# Editing a nanobody against an ECF sigma factor

The target was an RNA polymerase sigma-70 factor (ECF subfamily) from Actinoplanes.

Target sequence: MNGLLDPPPEDRAPVAAPARTGADTFADFYRREIGGLVNFLVWMGADLADATDLAQETMIDAYRGWSGITFPRAWARRVASRKFVRRVTAAESAAELDADSPLLPVHHDTAEWEFQDEVIQLLRTLPWRQRQVMAWTLDGYRPIEIAEELRISPEAVRGNLRLARLALAAHIRAPGEGPQ

Starting nanobody, numbered sequentially along the chain: EVQLVESGGGLVQPGGSLRLSCAASGFDIDLLIMAWFRQAPGKEREGVSGIFNLNGRTYYADSVKGRFTISSDNAKNTVYLQMNSLRPEDTAVYYCARLRLPRRGSLDSYDAAYWGKGTLVTVSS

Modelled complex:
Amino acid sequence: MNGLLDPPPEDRAPVAAPARTGADTFADFYRREIGGLVNFLVWMGADLADATDLAQETMIDAYRGWSGITFPRAWARRVASRKFVRRVTAAESAAELDADSPLLPVHHDTAEWEFQDEVIQLLRTLPWRQRQVMAWTLDGYRPIEIAEELRISPEAVRGNLRLARLALAAHIRAPGEGPQ
Amino acid sequence: EVQLVESGGGLVQPGGSLRLSCAASGFDIDLLIMAWFRQAPGKEREGVSGIFNLNGRTYYADSVKGRFTISSDNAKNTVYLQMNSLRPEDTAVYYCARLRLPRRGSLDSYDAAYWGKGTLVTVSS
């Protein structure tokens, strides 16, 4: 049940009401996890508008089924990923045109945005399975957990990580070397 | 199967130095954010320093900038914290952590995916 109640932050109210209403516990989950879920989808290749929409749709599904979700962080990433794949597949079938994308919303955290853009560019160089495995890894998951979520072997996860490291090697600076 | 094992803590006089080590097993650190947190008695756990091994960027809390240096040795799967010019207020249990990619530019314990057991640093005469 670790996914239904996140460890409290130091500033979190100490009174955890014994009434486990889905709305109260879900509201804490939403607040803590919505940003990370959007980032996860962007790492997978969604533009910000799509990532935001898919994350909100996923959170609505999480709210509706809250009492039945044991590990909501991983659950949300799995559900959102499936929604993204469906959207990409539907767009390819419909020959969707993105001629006039609106300007992406400026993020409230400029430093975080700059950091994310660098990560996004690196991940976009990877084939799909490697990008998937990297996104889960950057979100703190172990290979065995990723294998379970993606329904592949732990050896396949580790193999994809090795290939991703090789593909990204040109972007990793040598120890002690930096710009002048 | 995941382990983070800190070492190098101990008793040191003010102005002294210590080097902490965090050996990771069960995953490779070379694409990840690794961080040090500390918790003084009666205080909340706070971020000290972090390193994103994918791009080499480092982060320091204001209270330790210029005194502490984070580094990693990816071949040994180990993260280090060189602590110089130690002060009594640096006394704490120091924890190594593997972080998720942060939502913000600061170190937040909520973003820790895994914690070590901690190593005690005491700075006292």
């Amino acid at each position: 049940m670790n996914g239904l109640l996140d460890p409290p932050p130091e500033d979190r109210a100490p009174v955890a009401a014994p009434a486990r209403t889905g709305a109260d516990t879900f509201a804490d989950f939403y607040r803590r996890e919505i940003g990370g879920l959007v980032n996860f989808l962007v790492w997978m290749g969604a533009d910000l508008a799509d990532a935001t929409d898919l994350a909100q749709e996923t959170m609505i599904d999480a709210y509706r089924g809250w009492s039945g979700i044991t590990f909501p962080r991983a659950w949300a990433r799995r559900v959102a990923s499936r929604k993204f794949v469906r959207r990409v597949t539907a767009a390819e079938s419909a020959a969707e045109l993105d001629a006039d994308s609106p300007l992406l919303p400026v993020h409230h955290d400029t430093a975080e945005w700059e950091f994310q853009d660098e990560v996004i560019q690196l991940l976009r160089t990877l084939p799909w399975r490697q990008r998937q495995v990297m996104a889960w890894t950057l979100d703190g998951y172990r290979p065995i957990e990723i294998a379970e979520e993606l329904r592949i072997s732990p050896e396949a996860v580790r193999g994809n990580l090795r290939l991703a490291r090789l593909a990204l090697a040109a972007h990793i600076r040598a120890p002690g070397e930096g710009p002048q | 199967e995941v382990q983070l094992v800190e070492s190098g803590g101990g008793l040191v006089q003010p102005g002294g130095s210590l080097r902490l080590s965090c050996a990771a097993s069960g995953f490779d650190i070379d694409l990840l954010i690794m961080a040090w947190f500390r918790q003084a008695p009666g205080k909340e756990r706070e971020g000290v320093s972090g390193i994103f091994n994918l791009n080499g960027r480092t982060y320091y809390a204001d209270s330790v900038k210029g005194r502490f240096t984070i580094s990693s040795d990816n071949a040994k799967n180990t993260v280090y914290l060189q602590m110089n010019s130690l002060r009594p207020e640096d006394t704490a249990v120091y924890y190594c952590a593997r972080l998720r990619l942060p939502r913000r530019g600061s170190l937040d314990s909520y973003d820790a995916a895994y914690w070590g057991k901690g190593t005690l640093v005491t700075v006292s005469s």

All structures and changes in binding described here were predicted by calculation, and none was measured.

## CDR2 and the middle of CDR3

The first variant, N53E/S109A, was disfavored by the calculation relative to its parent, the starting nanobody. In CDR2, Glu53 only grazed the target's Ile172, as Asn53 had, and CDR3 position 109 made no lasting contact with either side chain. The binder shifted, losing the packing of its Val2 and Tyr114 against target Arg142, though the contacts at the edited positions did not explain why.

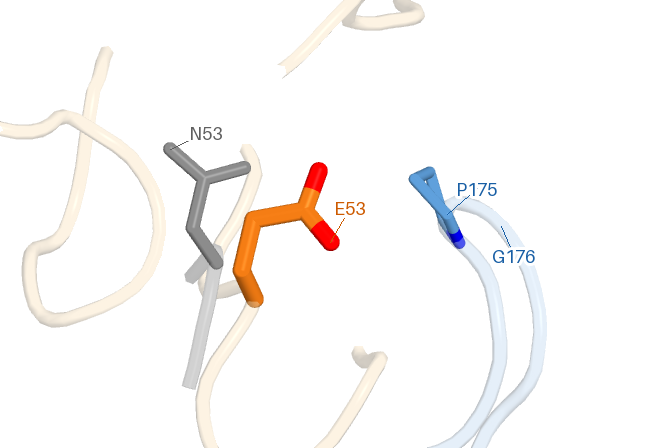
N53E near target Pro175 and Gly176, with the old side chain in gray, the new one in orange and target residues in blue. Dashes in these pictures mark polar contacts in a single prediction; a bond that most other predictions lack is treated as absent in the text.

R104N/G105S, in CDR3, left predicted binding about the same. Asn104 gave up the arginine's faint contacts with target Asp109 and Glu112, while Ser105 made a backbone hydrogen bond with target Trp113 in a shifted pose. These small changes may have offset each other, and the parent stayed.

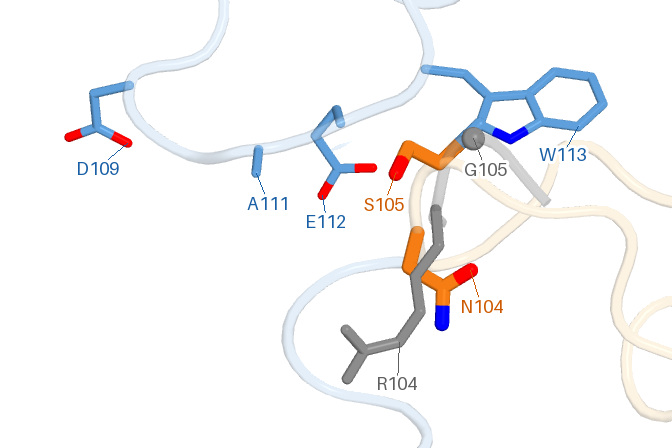
R104N/G105S beside target Asp109, Ala111, Glu112 and Trp113.

D28T/R103S was also neutral by the model and was not kept. In CDR1, Thr28 replaced the aspartate's salt bridge to target Arg165 with a hydrogen bond. In CDR3, Ser103 lost the arginine's hydrogen bond to the backbone of target Arg32 and merely brushed Gly36. Neither original interaction appeared essential.

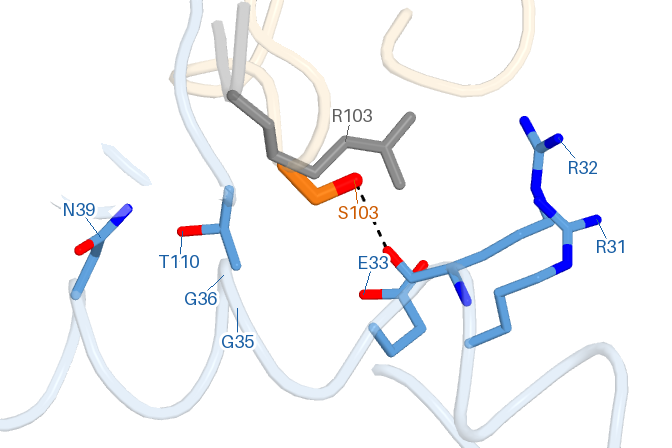
R103S among target residues including Arg32, Gly35, Gly36 and Asn39.

## Binder position 31 and its partners in the other loops

L31H/R103Y brought a large predicted loss. The model could not place this binder reliably, so there were no new contacts to read. In the parent, Leu31 of CDR1 lay against target Met134 and Arg165. A polar histidine may suit that surface poorly, but its effect could not be separated from that of the bulky tyrosine in CDR3.

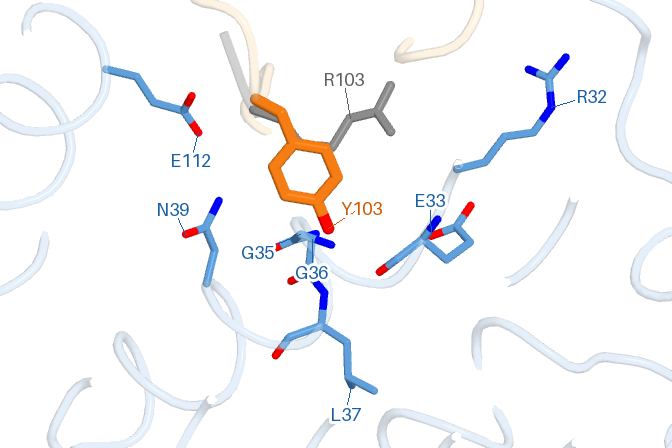
R103Y laid onto the parent's pose, near target Arg32, Gly36, Asn39 and Glu112.

With N55T/G105E, predicted binding was stronger, and this variant became the parent. Thr55 in CDR2 still rested against target Glu118, though without the asparagine's hydrogen bond, and Glu105 in CDR3 supplied a side chain that reached target Phe115. The binder also moved, bringing its Leu54, Leu101 and Arg103 against target Leu168, Leu138 and Glu112, respectively. The wider packing may explain the gain, which belonged to the two edits together.

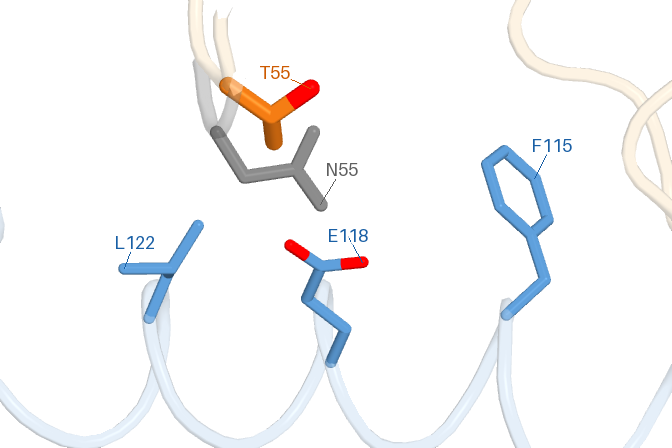
N55T with target Phe115, Glu118 and Leu122.

R100G/E105G was strongly disfavored, and no dependable complex emerged. The parent's Arg100 in CDR3 had lain against target Asp139 and Arg73, despite sharing the latter's charge, and its Glu105 had met target Phe115. Two glycines removed those side chains and probably made the loop more flexible, which would raise the cost of holding a bound shape.

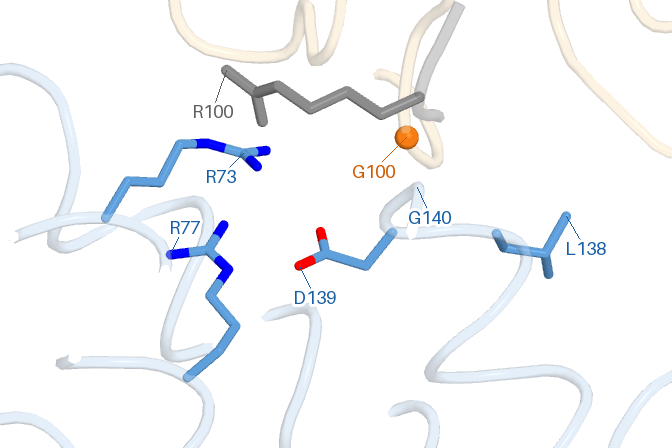
R100G near target Arg73, Arg77, Leu138, Asp139 and Gly140.

L31T/R103Y was less likely to bind, by the model. Thr31 kept the contact with target Met134 and added Arg165, while Tyr103 left target Glu112 for the helix bearing Gly35, Gly36 and Asn39. As the binder moved, its Arg104 lost a salt bridge to target Asp109. Poorer pairing with these acidic residues, or the smaller, more polar side chain at position 31, may have outweighed the new packing.

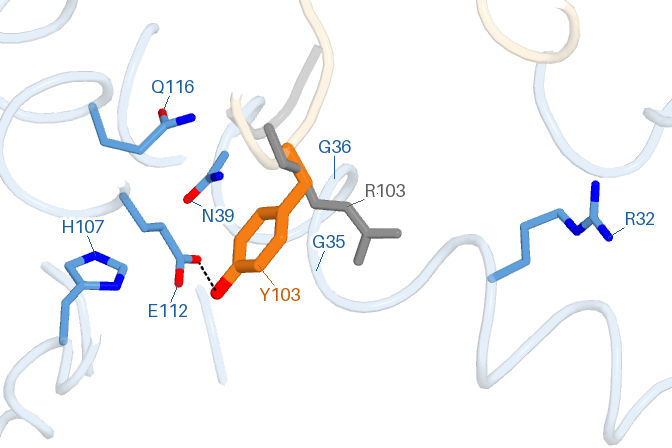
R103Y with target residues including Gly35, Gly36, Asn39, Glu112 and Gln116.

L31M/I33V, both in CDR1, gave a predicted gain and was carried forward. Met31 lay against target Met134 and Arg165, where the parent's leucine reached only Met134. Binder position 33 stayed out of regular contact, and Arg100 gained a hydrogen bond to the backbone of target Ala16. Threonine had reached the same pair as methionine in a disfavored variant, so a long, nonpolar side chain may be what mattered, although an indirect effect of Val33 remained possible.

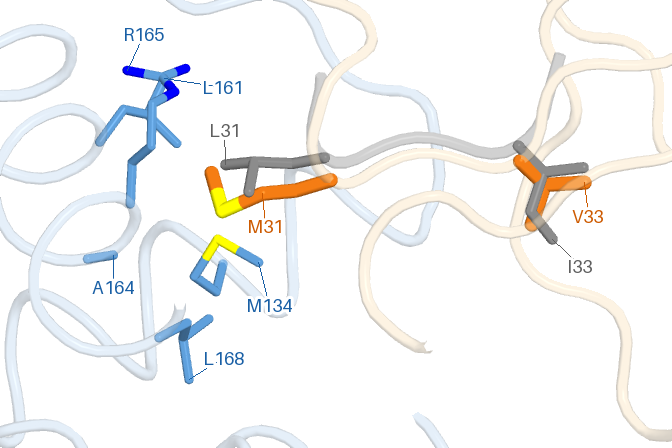
L31M/I33V with target Met134, Leu161, Ala164, Arg165 and Leu168.

## Around target residues 137 to 142

R100H/Y114I made predicted binding much weaker. His100 only skimmed target Arg73 and lost the arginine's contacts with Ala16 and Asp139. At the end of CDR3, Ile114 did not replace the tyrosine's packing against target Val15 and Arg142. The binder's Asp28 also lost its salt bridge to target Arg165, and its Arg98 a hydrogen bond to target Thr137, suggesting that the shorter side chains unsettled a wider area.

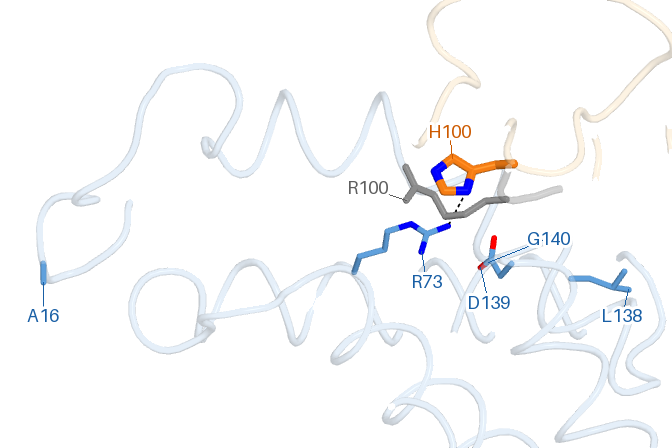
R100H beside target Ala16, Arg73, Leu138, Asp139 and Gly140.

L32V/L107F was favored by the calculation and became the parent. In CDR1, Leu32 had lightly touched target Thr137 and Leu138, and Val32 grazed only Thr137. CDR3 position 107 had no persistent contact before or after. The binder's Tyr114 gained a hydrogen bond to the backbone of target Gly140, while its Glu105 eased away from target Phe115. These contacts did not readily explain the gain, which may have come through loop shape.

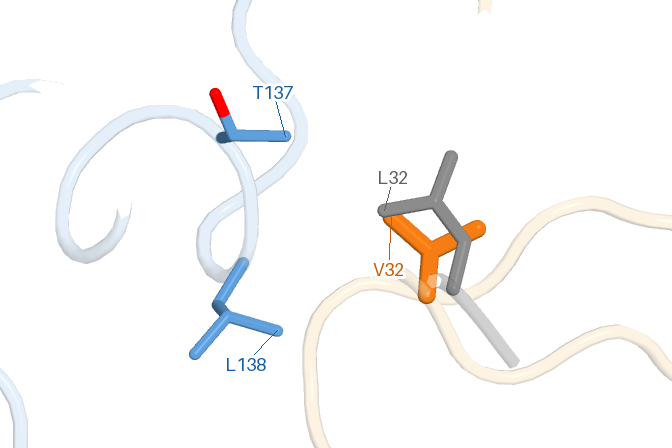
L32V next to target Thr137 and Leu138.

V32D/L101V produced a large predicted loss. Leu101 in CDR3 had sat among target Trp43, Phe115, Val119 and Leu138. The shorter valine kept the backbone hydrogen bond with Leu138 but no longer reached Val119. Asp32 placed a charge beside target Thr137 without gaining a partner, and binder Arg98 and Tyr114 each lost a hydrogen bond to the target backbone. Either an underfilled pocket or the unpaired charge could have contributed.

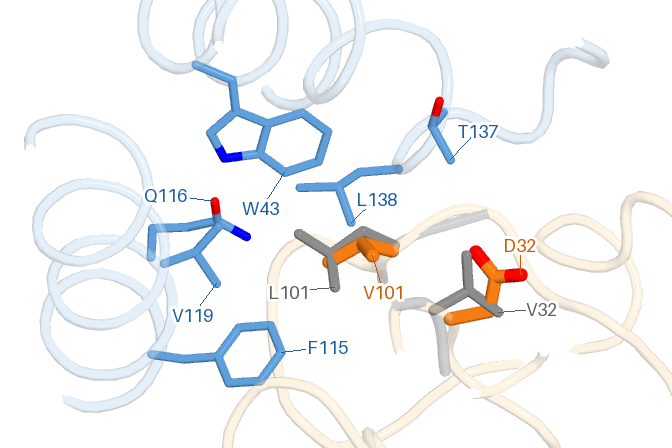
V32D/L101V with target Trp43, Phe115, Val119, Thr137 and Leu138.

For F52L/R98L, predicted binding was weaker. The ring of Phe52 in CDR2 had covered target Phe115, Val119 and Leu138, whereas leucine met only Phe115. In CDR3, the side chain of Leu98 could not donate the hydrogen bonds that arginine had made to the backbone of target Thr137 and Tyr141. Binder Phe27 settled against target residues 140 to 142, but that apparently did not compensate.

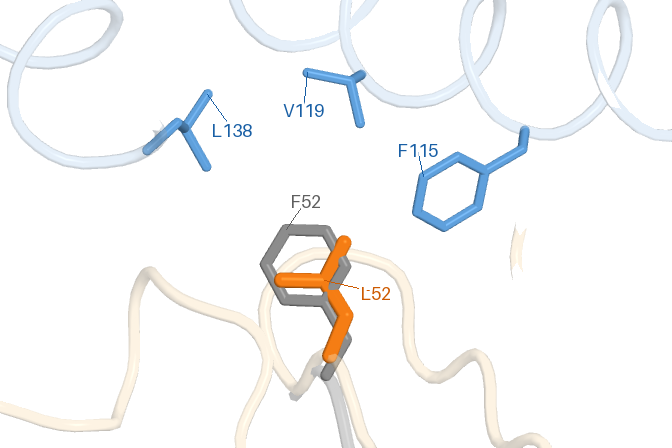
F52L facing target Phe115, Val119 and Leu138.

E105Q/Y114R was disfavored. Binder position 105 stayed in glancing contact with target Phe115, so the visible change lay mostly at 114. Arginine there gave up the tyrosine's contacts with target Val15 and Gly140, reached Asp11 instead, and put a positive charge near Arg142 where the ring had packed. Repulsion and lost packing were plausible causes, though the edits were not tested separately.

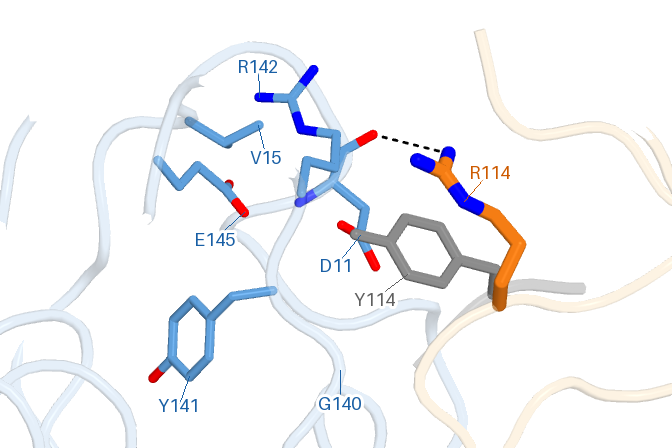
Y114R among target Asp11, Val15, Gly140, Tyr141, Arg142 and Glu145.

## The target's nonpolar surface and nearby charges

D30A/F52G was far less likely to bind, by the model, which found no trustworthy placement for it. Alanine removed the CDR1 carboxylate that had paired with target Arg165, and glycine removed the ring that had covered target Phe115, Val119 and Leu138. Losing a salt bridge and a broad hydrophobic contact together probably left too little to hold the binder in place.

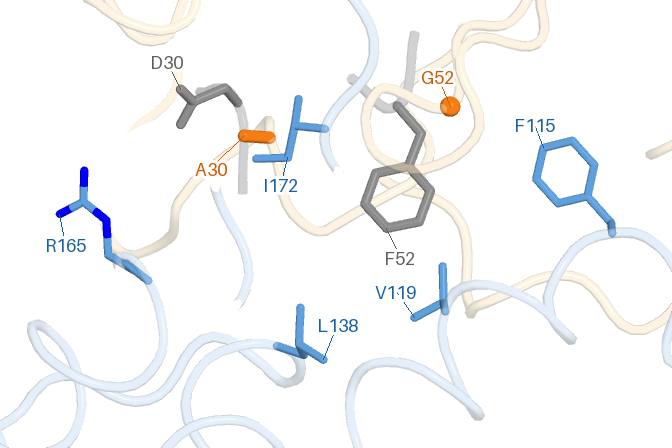
D30A/F52G with target Phe115, Val119, Leu138, Arg165 and Ile172.

R100E/Y114E led to a large predicted loss and left the binding geometry uncertain. Reversing the charge at binder position 100 could have relieved repulsion from target Arg73, but in the parent's pose it would also put an acid beside target Asp139. Glu114, meanwhile, lacked the ring that had lain against target Val15 and Arg142. Opposite charges alone seemed a poor substitute for the original fit.

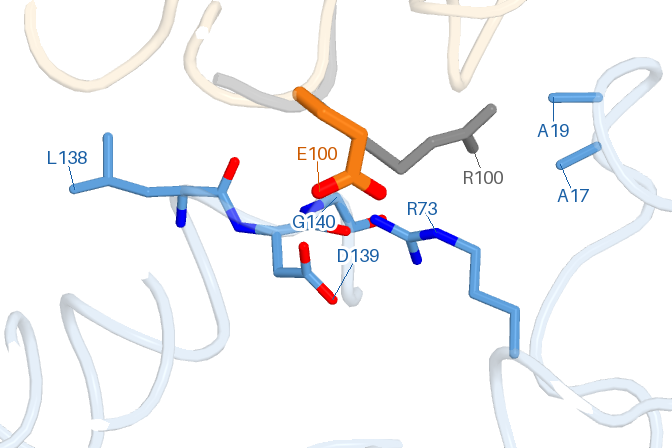
R100E laid onto the parent's pose, near target Ala17, Arg73 and Asp139.

M31G/E105S was heavily disfavored by the calculation. Without the methionine that had spanned target Met134 and Arg165, Gly31 made only faint contact with Met134 and Leu138. Ser105 lost an already marginal contact with target Phe115, and binder Phe52 came away from target Val119. The gap in CDR1 seemed the likelier cause, since more packing was removed there.

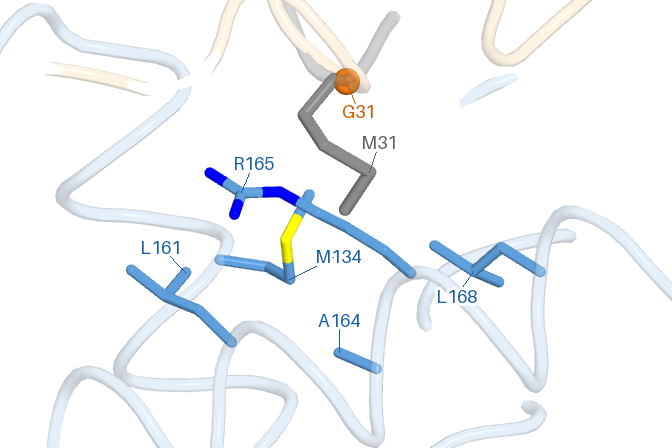
M31G beside target Met134, Leu161, Ala164, Arg165 and Leu168.

With T55N/R100N, predicted binding was much weaker, and the complex could not be modelled with confidence. Asn55 restored a residue that had hydrogen-bonded to target Glu118 in the starting design. Suspicion therefore fell more on Asn100, which was neutral and probably too short to reproduce the arginine's contacts with target Arg73 and Asp139.

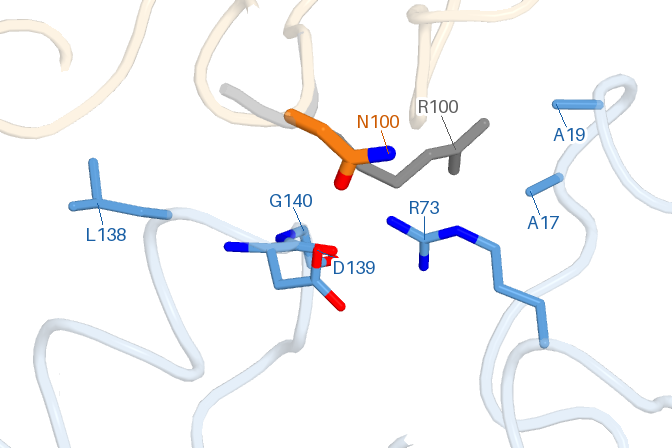
R100N laid onto the parent's pose, with target Arg73, Leu138, Asp139 and Gly140.

## The whole interface

The best design carried L31M/L32V/I33V/N55T/G105E/L107F, and its predicted binding was far stronger than that of the starting nanobody, with a confidently modelled interface.

Final sequence: EVQLVESGGGLVQPGGSLRLSCAASGFDIDMVVMAWFRQAPGKEREGVSGIFNLTGRTYYADSVKGRFTISSDNAKNTVYLQMNSLRPEDTAVYYCARLRLPRRESFDSYDAAYWGKGTLVTVSS

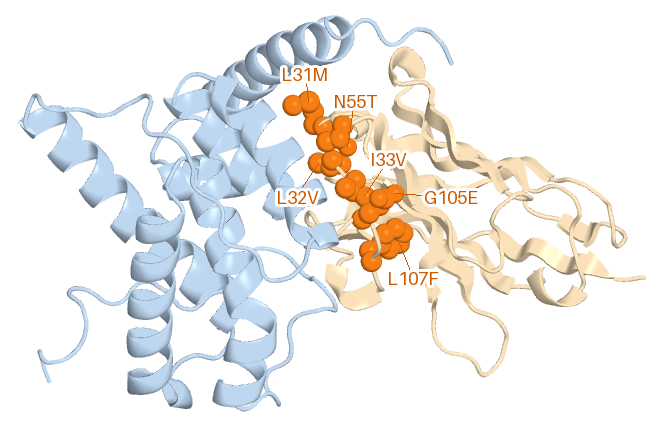
The final complex, with the target in pale blue, the binder in pale orange and side chains that differ from the start as orange spheres.

The predictions favor a binder that covers the target's nonpolar surface with ample hydrophobic side chains. Phe52 and Leu101 shared target Phe115, Val119 and Leu138, with Leu101 also reaching Trp43. Binder Met31 lay against target Met134 and Arg165, and Leu54 against target Leu168 and Ile172.

Around that core, they favor an acid at binder position 30 for target Arg165, Arg98 for the backbone of target Thr137 and Tyr141, Arg100 beside target Asp139, and Tyr114 against target Val15 and Arg142. The binder's Arg57, Arg103 and Arg104 paired with target Glu118, Glu112 and Asp109, although early variants replaced Arg103 or Arg104 at no clear predicted cost.

Because edits came in pairs, preferences at single positions remain inferences. With that limit, the predictions argue against small or polar residues at binder position 31, a negative charge at 32, shrinking Phe52 or Leu101, and replacing Tyr114. They also favor keeping Arg100 despite its nearby like charge, since every variant that replaced it was strongly disfavored.